Design review of a nanobody against Sulfurivirga hemerythrin

The nanobody covers a mostly helical surface of hemerythrin from Sulfurivirga, together with an adjoining loop. Aromatic rings and methionines lie here among polar and charged side chains.

Target sequence: MIKIVKYLQIKVAAMLYSPENMPRVAREDMNHTHEEEVALVNRIADAIEALELGDSRGDLVPLLDEWLAHTRAHFDSEHAIMEACGFPAYAVHRGEHERVFEILTQVIERYRKEGELAPLKQFVMETWPNWFDNHVNTMDFATAHFANMAEQQGKPF

Starting nanobody: QVQLVESGGGLVQAGGSLRLSCTASGYSFSADLLAWYRQAPGKERELVAAIDLDGKTLYADSVKGRFTISRDNTKNTVSLQMDSLKPEDTAVYYCNAILYTEEVLRFSAFWGQGTQVTVSS

Predicted starting complex, target first:
Amino acid sequence: MIKIVKYLQIKVAAMLYSPENMPRVAREDMNHTHEEEVALVNRIADAIEALELGDSRGDLVPLLDEWLAHTRAHFDSEHAIMEACGFPAYAVHRGEHERVFEILTQVIERYRKEGELAPLKQFVMETWPNWFDNHVNTMDFATAHFANMAEQQGKPF
Amino acid sequence: QVQLVESGGGLVQAGGSLRLSCTASGYSFSADLLAWYRQAPGKERELVAAIDLDGKTLYADSVKGRFTISRDNTKNTVSLQMDSLKPEDTAVYYCNAILYTEEVLRFSAFWGQGTQVTVSS
Repeated sequence: MIKIVKYLQIKVAAMLYSPENMPRVAREDMNHTHEEEVALVNRIADAIEALELGDSRGDLVPLLDEWLAHTRAHFDSEHAIMEACGFPAYAVHRGEHERVFEILTQVIERYRKEGELAPLKQFVMETWPNWFDNHVNTMDFATAHFANMAEQQGKPF
Repeated sequence: QVQLVESGGGLVQAGGSLRLSCTASGYSFSADLLAWYRQAPGKERELVAAIDLDGKTLYADSVKGRFTISRDNTKNTVSLQMDSLKPEDTAVYYCNAILYTEEVLRFSAFWGQGTQVTVSS
């Protein structure tokens, strides 16, 4: 365990996003989903760097397909939570999910169809991590608190 | 830099009323979500009431019918009218604001420092 944790910390120090530094919210189901996505994005970042060094050629597209599917499920689960608890700022939160998902889809399709690595790299290394940190610390924080309040009042979701 | 300043806390007898106010300084803004949280000694912080930009409100069941949240965007304020207060309402009350700045496509969250409300038997 200690060697595995130390190895992950060293890898994370060289990687884009540390699991220990991931923003957390007041719901473990949301935190678990966020942990999965961060781990996937870090693997994608590693695969991009390996590709640029000529070290790996076959792993990136399957990881991108997995990321696209994971993000869809991630956002849909939060939309369901917000609908169930009547989250007041639902339209703003959902709108931001839809905006980011469209960008994600476009950068992945451009890479798949036209080999455009630079826009994908920019999104993975800069755009997404900055968006994710901001989004989790603001809208997901609020969503988790509203969902927890609704559960304490016996509302299903 | 936006700062939220709470006022209106204090000591009140059970059955009494208080009005909390939270005013933003530093910038003029219309927050997408304004909320009051509270934290009693030995307990976790809990959501009490919230109001969005369109005026849609949500209340914890423990305060429904007794508390009223309102906002005045021209004064950059959110208020919590607290009627029929109970000893169980004793807590530090925190104002929270979340706004979306479309020009930079980012959310910002702001917290007040808290105001003590104490309800005596």

All structures and binding effects described here are computed predictions, and none has been measured. Numbering is sequential along each chain and follows no antibody scheme. Each variant is built on and compared with the parent sequence, meaning the best design so far.

The first variant pairs D52G in CDR2 with E103D in CDR3. D52 rests against target P88, while E103 has no stable partner. When these changes are applied, predicted binding stays about the same, and the parent sequence is kept. G52 only grazes P88, D103 remains free, and binder K56 loses its hydrogen bond to the backbone of target G86. The aspartate at 52 appears dispensable.

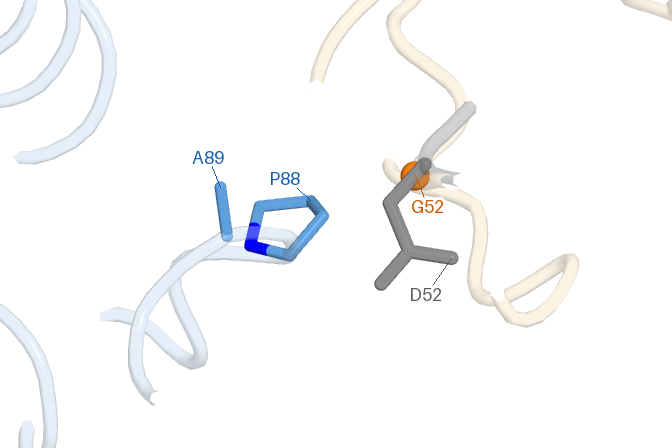
D52G near target P88 and A89, with the old side chain gray, the new one orange and target residues blue. In every panel, a dashed line is a polar contact in that particular model; the text goes by what most predictions agree on, which may be fewer bonds.

L33H changes a CDR1 leucine lying against target F87, P88 and F146, and L105F a CDR3 leucine on target R99. The computed consequence is weaker binding, so neither is kept. F105 still meets R99, but H33 trades the leucine's partners for target A142. A polar ring probably suits that nonpolar patch less well, though the two effects are not separated.

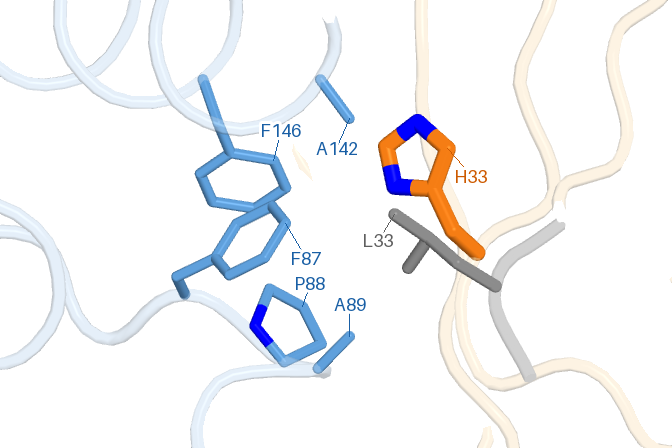
L33H with target F87, P88, A89, A142 and F146.

In CDR3, I98Y and L105Y replace residues touching target T138 and R99, respectively. The takeaway is that modelled binding deteriorates, and the parent sequence stands. Y98 reaches target T138, M139 and A142, Y105 stays on R99, and binder K56 loses its bond to target G86. The wider reach brings no net gain, perhaps because tyrosine is awkwardly large at 98.

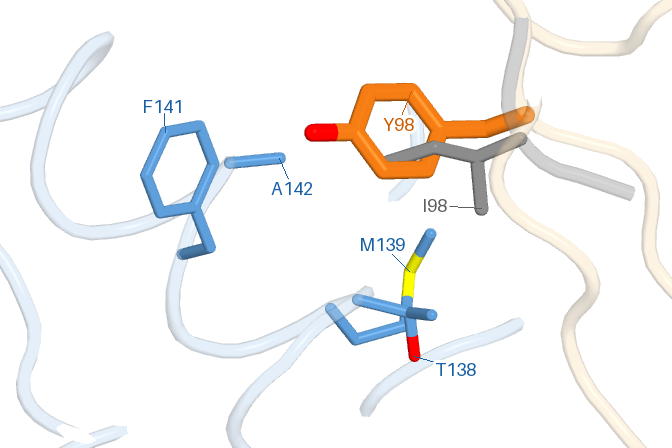
I98Y with target T138, M139, F141 and A142.

L99S and A109M also fall in CDR3, where L99 makes no lasting contact and A109 just brushes target T138. The pair is predicted to be strongly favorable for binding, and both enter the parent sequence. S99 remains off the target, while M109 lies against T138 and target F141. A long, flexible, nonpolar side chain plausibly fills space that alanine leaves open, although serine could also help through the loop's shape.

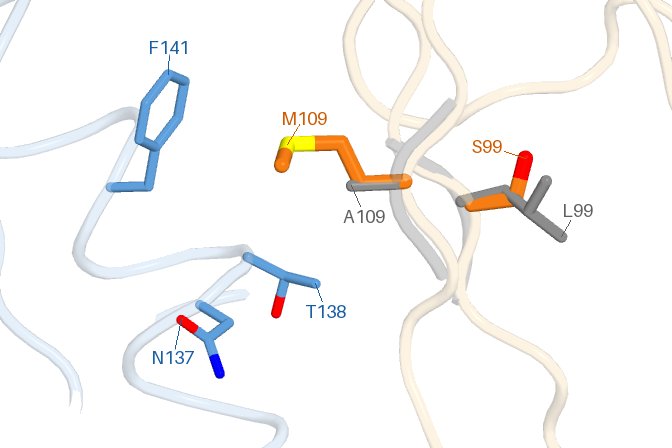
A109M and L99S with target N137, T138 and F141.

K56F changes a CDR2 lysine that touches target P88 and bonds to the G86 backbone. It comes with F107H, at a CDR3 ring seated among target V92, E96, T138 and M139. With both applied, binding should weaken greatly, and they are dropped. F56 keeps only P88. H107 retains a backbone bond to target N134 but leaves T138, and it hydrogen-bonds to E96 as binder Y100 stops doing so. Poorer packing by the smaller, more polar ring is one likely cost.

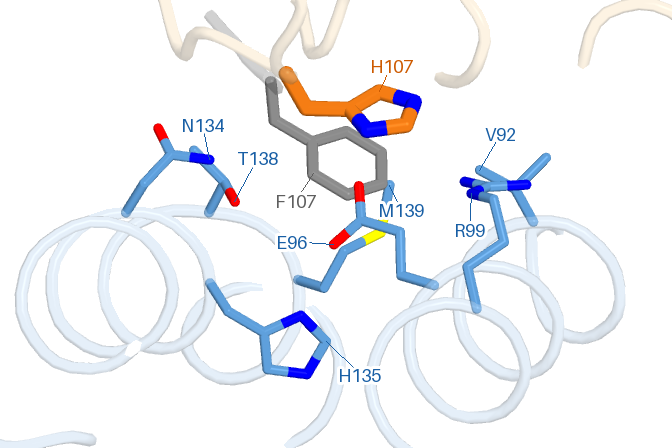
F107H among target V92, E96, N134, T138 and M139.

Y100V replaces the CDR3 tyrosine that leans on and hydrogen-bonds to target E96, and M109A removes the methionine from target T138 and F141. The predicted consequence is far worse binding, so the parent sequence stays. V100 scarcely reaches target V92, and A109 scarcely reaches T138. Either shortening could be responsible, and new packing by binder L105 on target V100, I103 and W131 does not compensate.

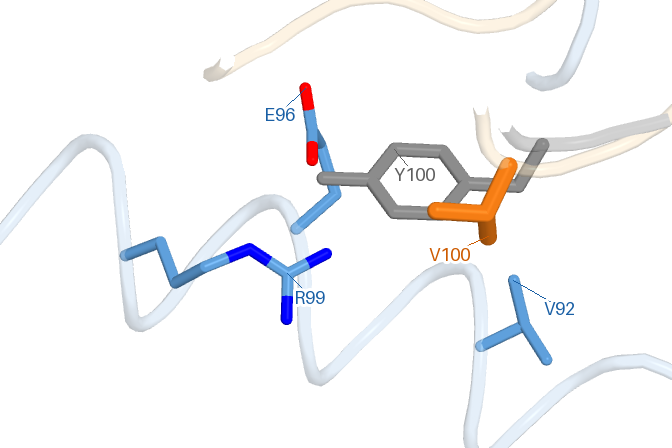
Binder Y100V with target V92, E96 and R99.

D52G returns alongside L58E in CDR2. D52 touches target P88, and L58 lies on target F146 and M149. Here the takeaway is improved predicted binding, and both changes are carried forward. G52 all but leaves P88, E58 keeps only F146, and binder D61 loses a hydrogen bond to target Q153. These contacts do not explain the gain. The earlier neutral variant containing D52G points tentatively to position 58.

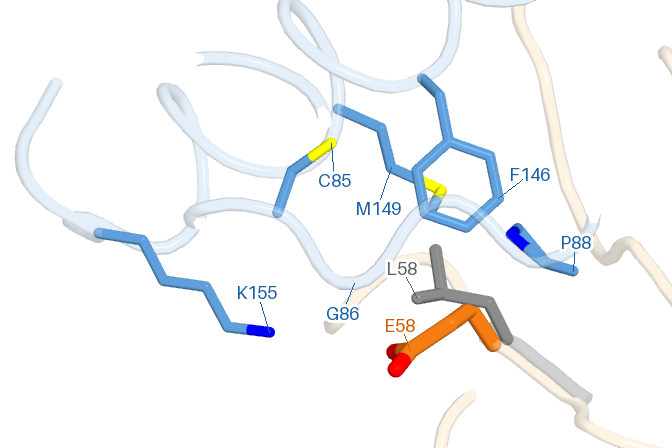
L58E with target P88, F146, M149 and K155.

L105Y and R106Y alter CDR3 neighbors that rest on target R99 and N134, respectively. The pair is computed to be roughly neutral for binding and is not adopted. Each tyrosine keeps its predecessor's partner, which suggests that these positions accept large rings without profiting from them.

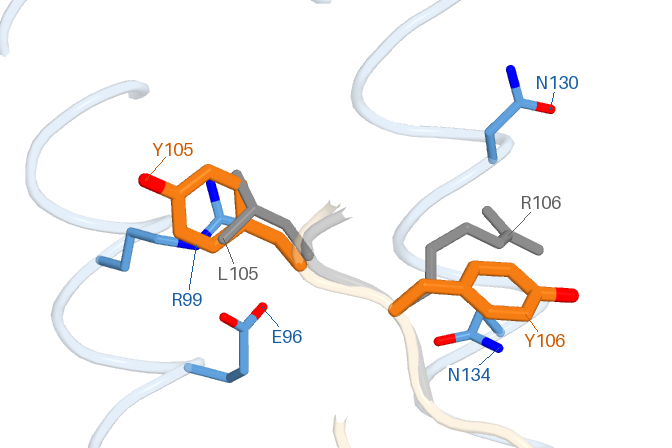
L105Y and R106Y with target E96, R99, N130 and N134.

A50L enlarges a CDR2 alanine set against target F146, while L105E puts an acid where leucine meets target R99. When both are applied, binding is expected to weaken sharply, and neither is kept. E105 forms a salt bridge with R99. L50 touches target P88 instead of F146, and binder L33 loses P88. The larger residue at 50 may crowd its neighbor off the target loop, a cost the salt bridge would fail to repay.

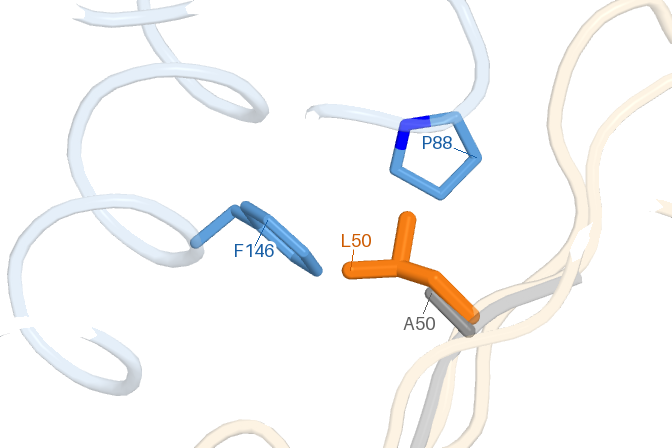
A50L with target P88 and F146.

E58G and Y59K change adjacent CDR2 residues: E58 touches target F146, and Y59 has a backbone hydrogen bond with target Q153. The modelled consequence is better binding, and both join the parent sequence. G58 only skims target P88, F146 and M149, and K59 only skims M149. Binder K64 also no longer sits near the like charge of target K155. Relief of crowding or repulsion may help, but no new packing accounts for the result.

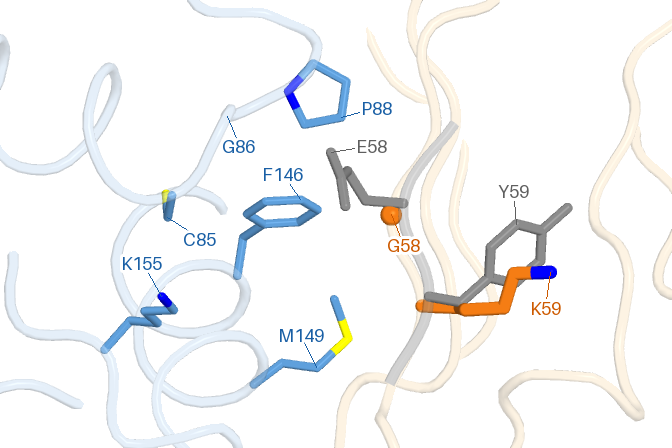
E58G and Y59K with target P88, F146, M149 and K155.

D32V in CDR1 is paired with K56F, replacing residues on target V92 and P88, respectively. The upshot is that predicted binding holds about steady, leaving the parent sequence in place. Both new residues keep those partners, though binder Y100 loses its bond to target E96. Since K56F is tolerated here, F107H becomes the likelier cause of the earlier loss, allowing for the different parent sequence.

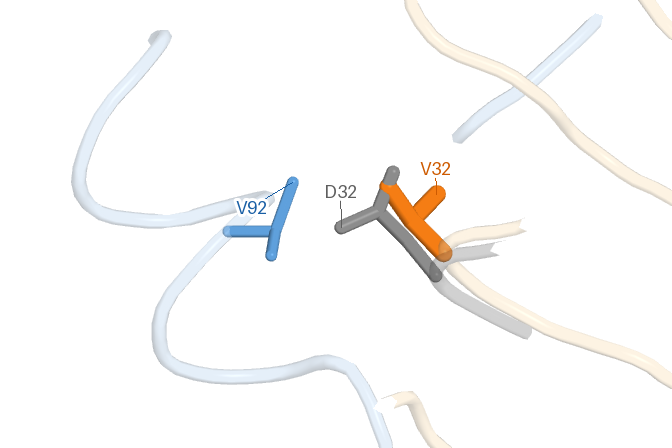
D32V beside target V92.

G52Q adds a side chain where glycine hardly meets target P88, and Y100S removes the ring that covers target V92 and E96 and bonds to the latter. The pair is predicted to be highly unfavorable for binding and is discarded. Q52 settles on P88 as binder K56 leaves it, and S100 makes only glancing contact with V92. Both variants that shrink Y100 fare badly, suggesting that its ring matters, although each carries another change.

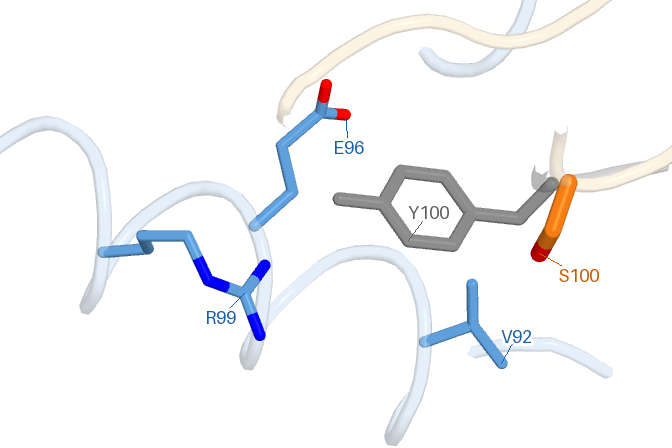
Y100S with target V92, E96 and R99.

I51L changes a CDR2 residue at the fringe of target P88, and F107Y adds a hydroxyl to the ring among target V92, E96, T138 and M139. With these applied, binding should persist essentially unchanged, and the parent sequence is retained. L51 stays peripheral. Y107 loses V92 but keeps the other partners, and takes over the E96 hydrogen bond from binder Y100. Histidine makes the same trade, so a full-sized ring that reaches T138 seems more important than which residue bonds to E96.

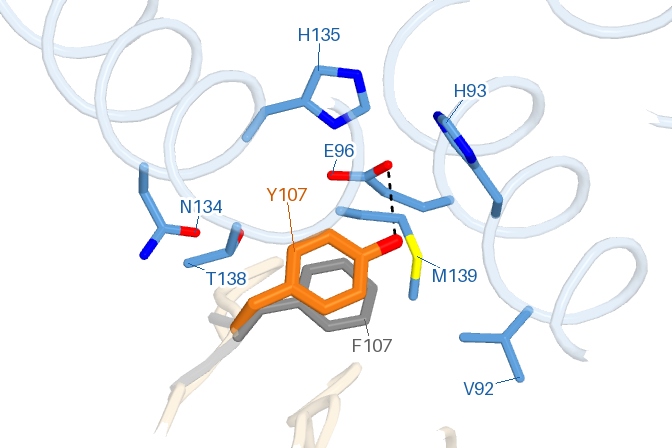
F107Y among target V92, E96, N134, T138 and M139.

L33D replaces the leucine now lying along target F87, P88 and A89, and G52F the glycine just within reach of P88. The computed consequence is much weaker binding, so both are rejected. D33 nearly loses the loop, F52 spreads over target P88, F146 and F157, and the nanobody shifts on the target. A charge facing nonpolar residues, added bulk at 52, or both could drive that displacement.

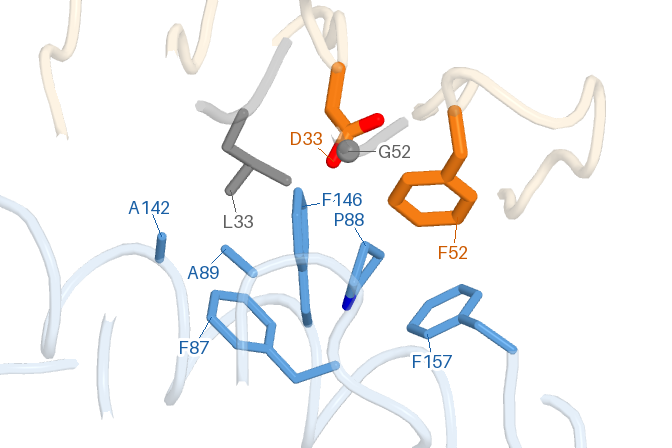
L33D and G52F with target F87, P88, A89, F146 and F157.

R106S shortens the arginine on target N134, and M109P replaces the methionine on target F141. The takeaway is a steep decline in predicted binding, and the parent sequence stands. S106 hardly reaches N134, P109 meets target T138 instead of F141, and binder Y100 comes away from target V92 and E96. Proline's constrained backbone may distort CDR3, though a contribution from R106S cannot be excluded.

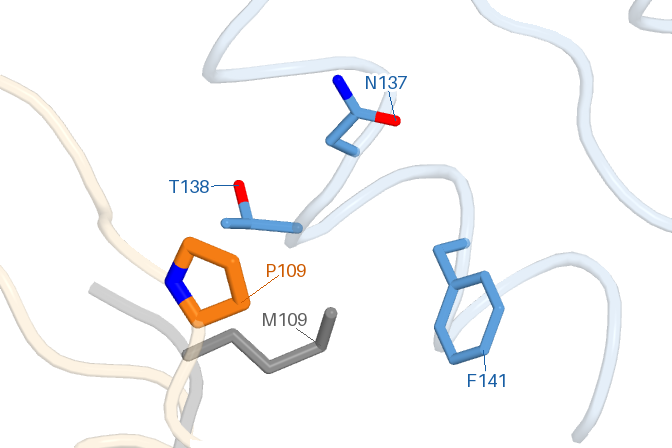
M109P with target N137, T138 and F141.

The best design overall carries D52G, L58G, Y59K, L99S and A109M. It is predicted to bind far better than the starting nanobody, and its interface is modelled with confidence.

Final sequence: QVQLVESGGGLVQAGGSLRLSCTASGYSFSADLLAWYRQAPGKERELVAAIGLDGKTGKADSVKGRFTISRDNTKNTVSLQMDSLKPEDTAVYYCNAISYTEEVLRFSMFWGQGTQVTVSS

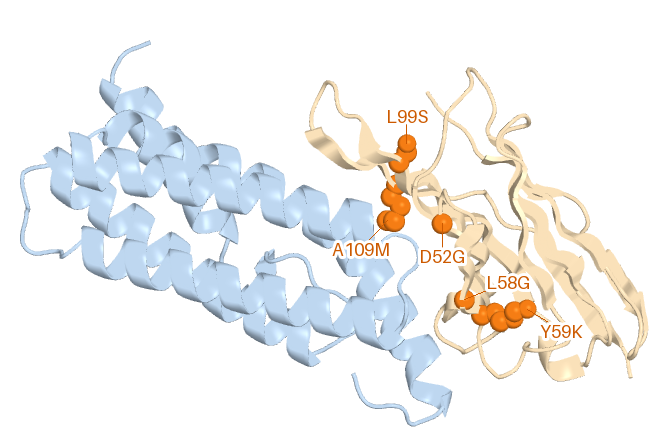
The whole final complex, with the target pale blue, the binder pale orange and side chains that differ from the start as orange spheres.

The predictions favor a binder that lays aromatic and nonpolar CDR3 side chains across the helices, although paired changes make each positional preference an inference. They point to tyrosine at 100 over target V92 and E96, phenylalanine or tyrosine at 107 against target T138 and M139, isoleucine at 98, and methionine at 109 reaching target F141. Against the target's F87 to A89 loop they favor leucine at 33, with little bulk nearby: alanine at 50 and glycine at 52 and 58. Binder framework residues Y37, L47 and W111 together cover target F141, H145, F146 and M149, but no variant tests them.

Binder positions 32, 56, 105 and 106 appear more permissive, and making them more hydrophobic or aromatic brings no predicted gain. The changes to avoid are polar or charged residues at 33, bulk at 50, 52 or 98, short side chains at 100, histidine at 107, and alanine or proline at 109. On this surface, the predictions favor preserving the nonpolar fit over adding a hydrogen bond or salt bridge at its expense.